User: The target is a TetR-like C-terminal domain-containing protein from Actinoplanes hotanensis: RHTIYRRWEGKDELILAAIACTDSADLGPDGLPDTGTLRSDFLALLDPNWMGGSERRLRILSSVSAMITRTPRAVDAVTKAIVEPSTAAYRFLIQRAVDRGEYAPPHNLDALARVIPSMAAYRAFFMQQVVDEEFMLSIIDGVVLAALREPTAANH

The starting design is an 85-residue minibinder: EEEEGKFSKEDLQDILDIFIEIAESILEALDDDDEDDPFMKHLKDLLKRLKELKKRIDSGGFTKEDVREVIEVLRKFISIFIRLF

Folding the sequences together gives this model.
């Protein structure tokens, strides 16, 4: 029942409204990547140079993980404030790749869009482990892109 | 539904507190890094904006413009934090 989203407080609706007002031109100086392939779009999205480098990205993730340790009730809010917008970005990139014929339409687009941010958040916030580029590439290549390349008939 | 008509004052206060805590935690971890760093400057500007909104709303303000301004700041946070995951 879609009321699970309505049981979320109005702050979920604020985040959803912000996502609905966002497009590639509004997503920072460069917007969402449009490099011609899905993989290169994923890599450009996660380019740590936007944040000042890989070491800075890892420190940022560590600080958010430490905040959750101090304030466990914040897990849901952090997930919504960080993970849900990332899911929306991945959904957009995958849909655009499908629209240009790079991949057949997947039956599970919403699930695929959530894989990367959900696994990264679980690793960072619940397992309190480093979420480096090697981890992100393993999920990108080994899970999401692998699933998109499977024949559609195998999914029935 | 519409961003200005469906949000309570408490919702705005809650989301602002969460974003303030996130931004403060990140800046704390990066404290005394290069002040000319564009990422740090942008994050500090967003934190200042969040705190100004929170103070105004806490002191009794709650208007359709407040809802719009909170949504705008959330949009800017989305552009910063999408690239984390």

How does it sit?

Expert: The binder's first and third helices lie against target helices, with Ile26 touching target Ile60 and Val64, and Ile78 touching target Ala18, Ile19 and Pro85. Its tail, Leu84 and Phe85, reaches a hydrophobic patch including target Leu61, while its loop residues Asp33 and Asp37 pair with target Arg56. All structures and binding outcomes here are computed predictions, not measurements.

User: What happens with F7L, I18L and I80V?

Expert: Predicted binding is essentially unchanged. In the binder's opening loop, Leu7 gives up phenylalanine's contacts with target Glu13 and Leu14. Leu18 in helix 1 only grazes target Ala77 and Val78, while Val80 in helix 3 still meets target Trp50. These hydrophobic swaps seem tolerated, but the starting design remains the parent sequence.

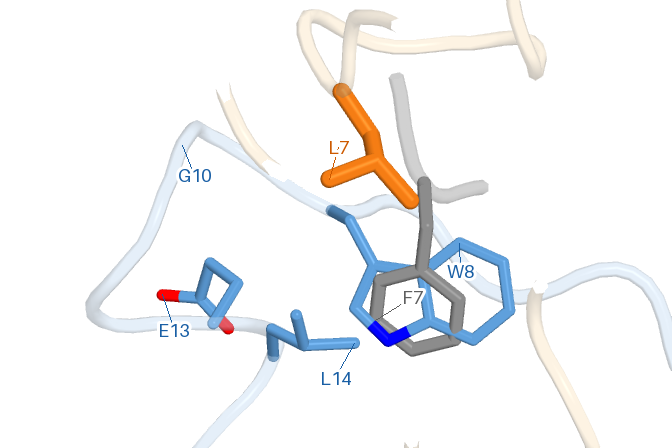
F7L near target Gly10, Glu13 and Leu14, with the old side chain gray, the new one orange and target residues blue. The close-ups each come from a single predicted structure, whose polar contacts are dashed; the text counts only contacts that most of the models share.

User: And F7M, F19Y and I26H?

Expert: The modelled interface deteriorates. Binder Met7 keeps target Leu14, and Tyr19 keeps target Ala81. In helix 1, His26 hydrogen-bonds to target Ser63 but loses Val64. A polar ring may suit that greasy surface poorly, though no edit is isolated.

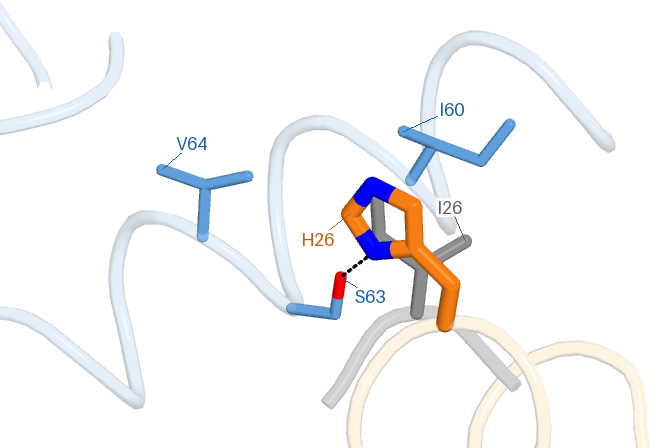
I26H beside target Ile60, Ser63 and Val64.

User: What about D33S with L84Y?

Expert: Predicted binding is greatly reduced, and the mutant cannot be placed reliably. In the parent sequence, Asp33 pairs with target Arg56 and Arg59, and Leu84 nestles against target Met51, Ile60 and Leu61. Serine removes a charge and tyrosine might crowd the patch, but both explanations are conjecture.

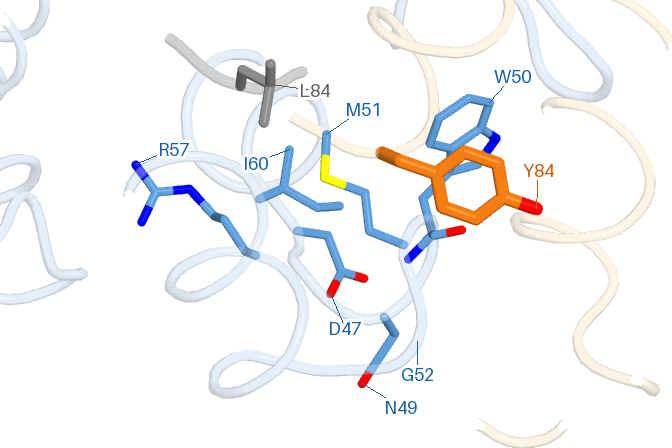
L84Y near target Met51, Arg57 and Ile60, with the mutant laid onto the earlier design's pose.

User: How do D14E, D33Q and F85L fare?

Expert: The modelled interface improves, and this mutant becomes the parent sequence. The longer Glu14 in helix 1 adds a salt bridge to target Lys11, while Gln33 gives up both arginine bridges. Terminal Leu85 loses target Leu61 and Phe125 but retains Ile82, Pro117, Ala120 and Ala121. The new bridge or the smaller tail residue could be responsible. Losing the charge at binder position 33 is evidently affordable here, which shifts suspicion for the previous mutant toward L84Y.

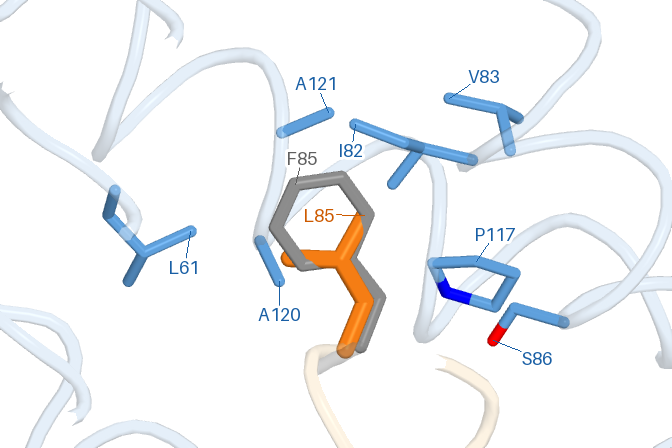
F85L among target Leu61, Ile82, Pro117, Ala120 and Ala121.

User: What do K6R and I82V do?

Expert: They reduce predicted binding. Neither lysine nor arginine at binder loop position 6 holds a lasting contact, and Val82 in helix 3 touches target Pro85 as isoleucine does. The contacts leave the decline unexplained.

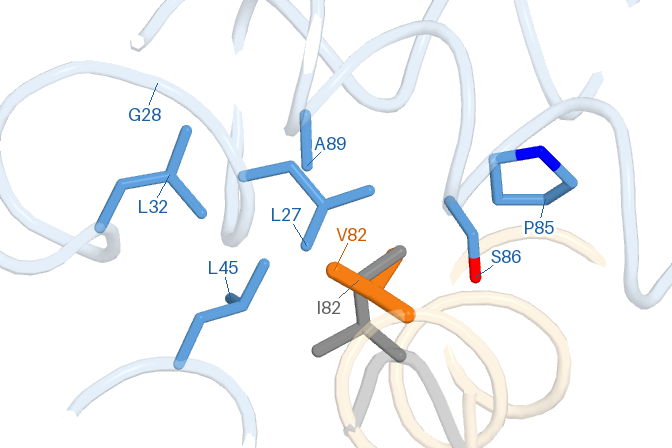
I82V near target Leu27, Pro85 and Ala89.

User: And I78L with F81N?

Expert: Predicted binding is reduced. In helix 3, Leu78 exchanges target Ile19 for Ala81. Binder Phe81 only skims target Ile60, whereas Asn81 hydrogen-bonds to the backbone of target Ala81. That bond may not repay the cost of putting an amide in nonpolar surroundings, or leucine's different branching may fit less well.

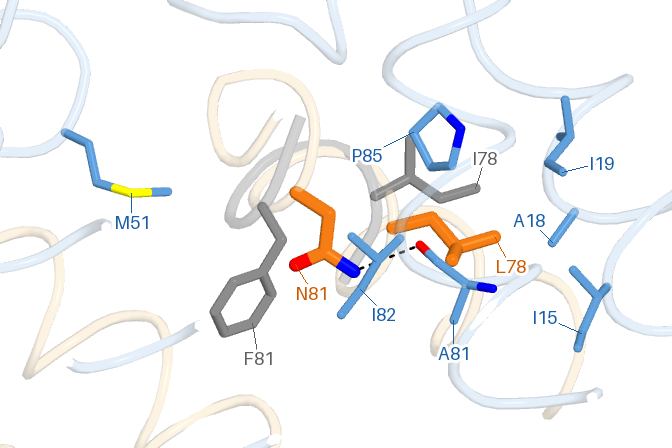
I78L and F81N near target Ala18, Ile19, Ala81 and Pro85.

User: What comes of D37E, L74I and I82V?

Expert: Predicted binding stays about level, so the parent sequence stands. Binder Glu37 preserves the salt bridge to target Arg56. In helix 3, Ile74 adds target Ala18 to Leu14 and Ile15, and Val82 picks up target Leu27. Each edit conserves its chemistry, which may explain the tolerance.

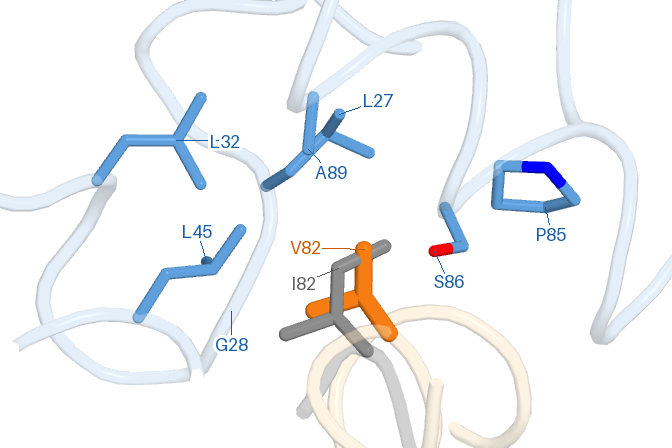
I82V with target Leu27, Leu45 and Pro85.

User: How about K6R with H42R?

Expert: Predicted binding is improved, and both edits join the parent sequence. Binder Arg6 still has no stable partner, and Arg42 in helix 2 only brushes target Trp50, which histidine contacts more fully. Elsewhere, binder Phe19 gains target Ala77 and Leu85 gains target Val83. The benefit may be indirect, since the edited residues' contacts do not account for it.

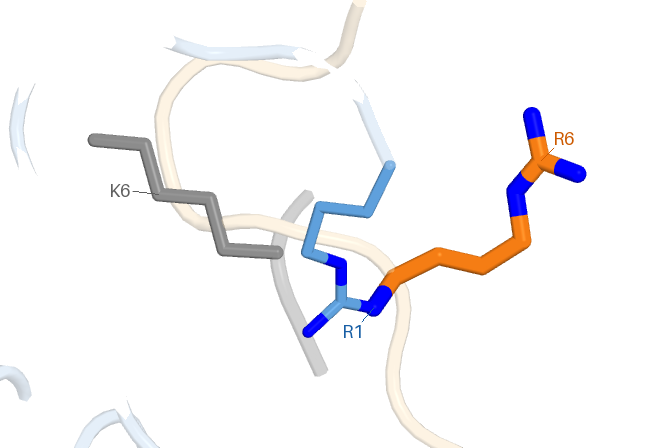
K6R with target Arg1.

User: What follows from G5E, I15V and I82V?

Expert: The modelled interface deteriorates. Binder loop position 5 stays without a partner. In helix 1, Val15 keeps target Lys11 and Leu14 but loses Ile15. Binder Val82 loses target Ala89, now reached by isoleucine, while gaining Leu27 and a backbone hydrogen bond to Ser86. The shorter side chains may fill the interface less well.

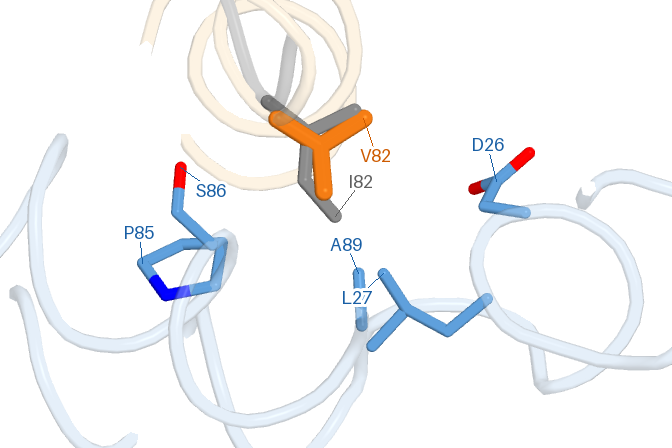
I82V near target Leu27, Ser86 and Ala89.

User: And D17E, D37E and I82V?

Expert: This mutant has reduced predicted binding. Glu17 in helix 1 makes a new salt bridge to target Arg73, and Glu37 keeps its bridge to target Arg56, but Val82 again trades target Ala89 for Leu27. An extra charge pair does not guarantee a gain.

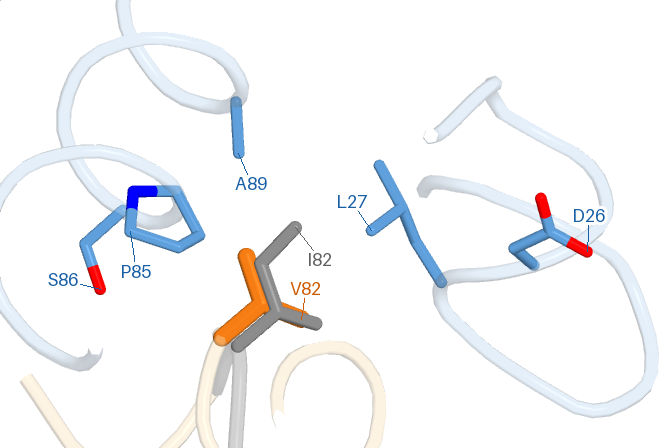
I82V beside target Leu27, Pro85 and Ala89.

User: What is the effect of F39Q, V67I and F81L?

Expert: The modelled interface deteriorates sharply. In helix 2, Phe39 covers target Met51, Arg56 and Ile60, whereas Gln39 retains only Met51. In helix 3, Ile67 loses a faint contact with target Leu14, and Leu81 shifts from the fringe of target Met51 and Ile60 to Ile82. Losing aromatic cover over that patch is a plausible cause.

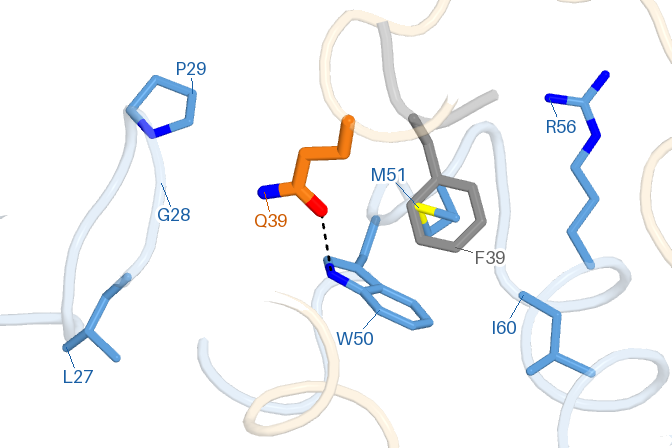
F39Q near target Met51, Arg56 and Ile60.

User: What about L12D and F77N?

Expert: Predicted binding is reduced by a large margin. Asp12 in helix 1 keeps only a trace of leucine's contact with target Leu14, and Asn77 in helix 3 loses phenylalanine's contacts with target Ala81 and Ile82. Both edits replace hydrophobic bulk with small polar groups, which could also unsettle the binder's fold.

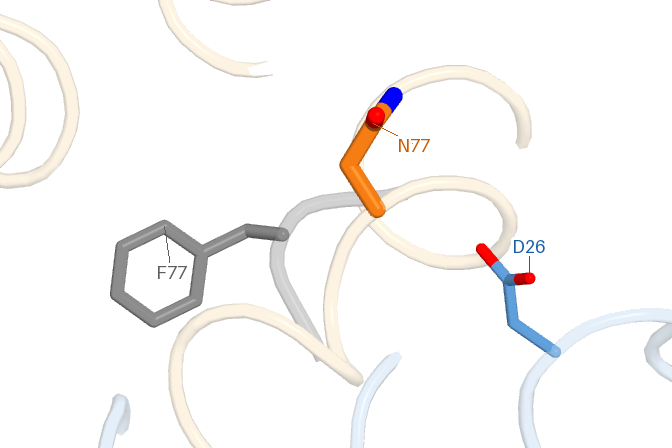
F77N with target Asp26, the old binder laid onto the new pose.

User: How do Q33D, S79K and I80L turn out?

Expert: Predicted binding is about unchanged. Binder Asp33 replaces glutamine's hydrogen bond to target Arg56 with salt bridges to Arg56 and Arg59. In helix 3, Lys79 meets target Asp26 instead of skimming Trp50, and Leu80 stays marginal against target Trp50 and Met51. The restored bridges bring no net gain, perhaps because water competes for exposed charges.

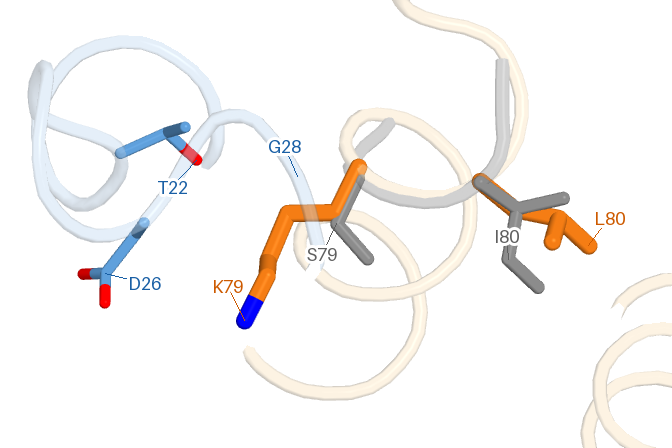
S79K and I80L near target Thr22, Asp26 and Gly28.

User: And Q33D with I78V?

Expert: Here the modelled interface deteriorates. Binder Asp33 forms no bridge this time and merely grazes target Arg59. Binder Val78 keeps target Thr22, Ala81 and Pro85 but loses Ala18 and Ile19, so a loss of helix packing may contribute.

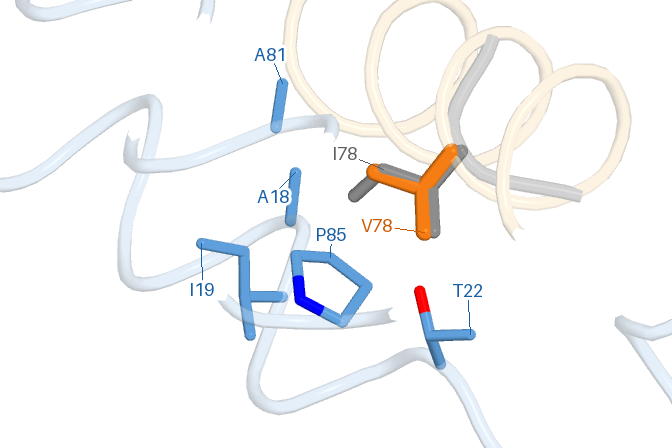
I78V among target Ala18, Ile19, Thr22, Ala81 and Pro85.

User: What happens with R6Q, E21D and I78V?

Expert: Predicted binding holds roughly steady, and the parent sequence stays. Binder Gln6 lightly touches target Glu13. In helix 1, Asp21 swaps a hydrogen bond to target Thr71 for a salt bridge to Arg70. Binder Val78 retains only target Ala81 and Pro85, so either that loss is modest or the other edits offset it.

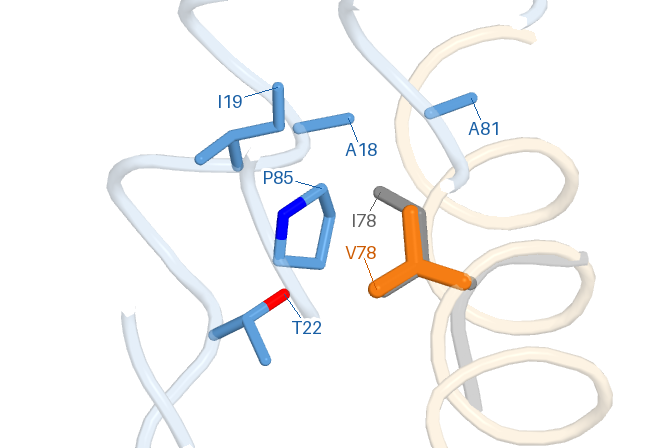
I78V near target Thr22, Ala81 and Pro85.

User: How does D37E with I82V compare?

Expert: Predicted binding is reduced. Binder Glu37 maintains the bridge to target Arg56, while Val82 exchanges target Ala89 for Leu27. Valine is the likelier culprit, since it recurs in mutants that decline. However, it never appears alone, and this pair is neutral alongside L74I on an earlier parent sequence.

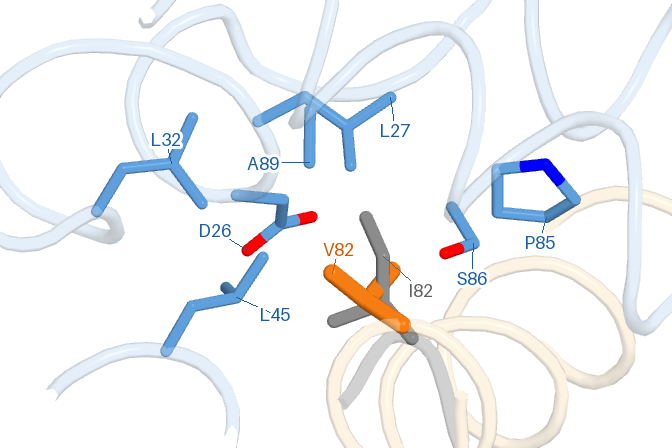
I82V with target Leu27, Pro85 and Ala89.

User: What do R42K, I82V and L85I give?

Expert: The modelled interface deteriorates. Binder Lys42 loses the slight contact with target Trp50, and Val82 loses target Ala89. Terminal Ile85 keeps its backbone hydrogen bond to target Tyr90 but loses Val83 and Ala121. Branching closer to the backbone may fit this pocket less well.

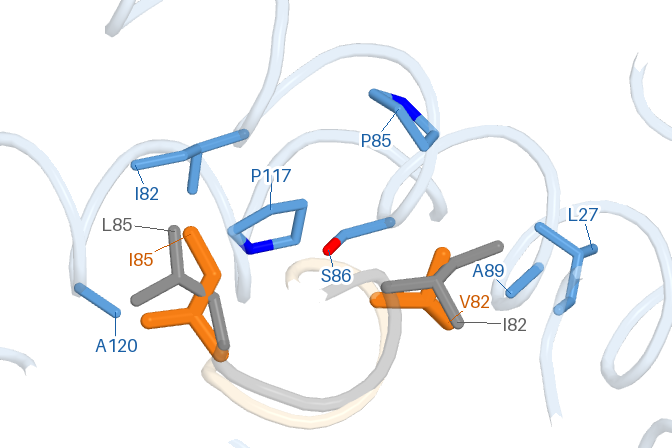
L85I and I82V near target Pro85, Ala89, Pro117 and Ala120.

User: And R42N, F77Y and R83Y?

Expert: Predicted binding is strongly reduced. Binder Asn42 leaves target Trp50, and Tyr77 loses target Ala81 and Ile82. In the tail, Tyr83 keeps arginine's contacts with target Gly31, Leu45 and Trp50, and adds Gly28 and Pro48. Both polar replacements of binder Phe77 lose its contacts and accompany large declines, suggesting that even a hydroxyl is unwelcome, although neither is isolated.

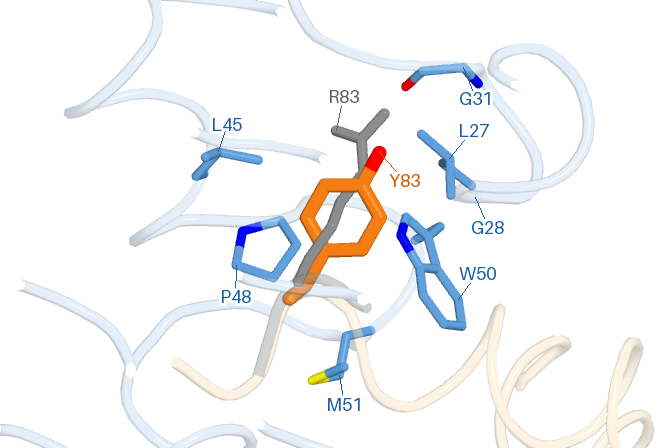
R83Y near target Gly31, Leu45, Pro48 and Trp50.

User: Which design is best overall?

Expert: The mutant carrying K6R, D14E, D33Q, H42R and F85L, whose predicted binding is greatly improved over the start and whose interface is modelled with confidence: EEEEGRFSKEDLQEILDIFIEIAESILEALDDQDEDDPFMKRLKDLLKRLKELKKRIDSGGFTKEDVREVIEVLRKFISIFIRLL

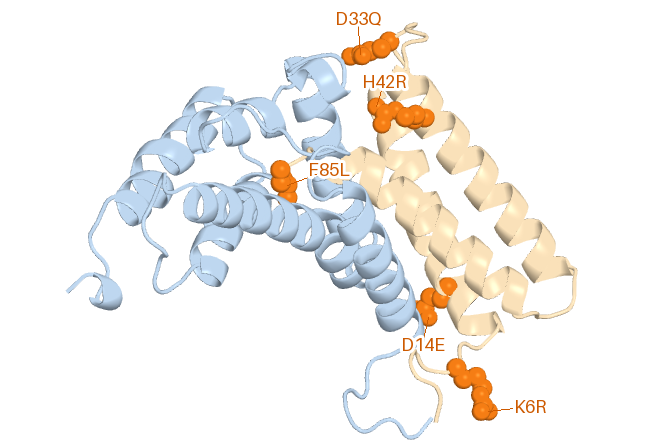
The final complex, with the target pale blue, the binder pale orange and side chains that differ from the start as orange spheres.

User: What does this target want from a binder?

Expert: The predictions favor broad hydrophobic contact edged with polar partners, though grouped edits make each preference an inference. On the binder, they favor Leu12 and Ile15 against target Leu14, Ile26 and Phe39 over target Ile60, and Phe77 against target Ala81 and Ile82. Isoleucine is the safer choice at binder positions 78 and 82, around target Pro85. In the tail, Leu84 suits the target's Met51 and Leu61 patch, and Leu85 suits the pocket at target Pro117 and Ala121.

At the edges, the best design places Glu14 against target Lys11 and an acid at position 37 against target Arg56, while binder position 33 needs no charge. The predictions disfavor polar replacements at binder positions 12, 26, 39 and 77, tyrosine at 84, and trading hydrophobic packing for an extra hydrogen bond or salt bridge.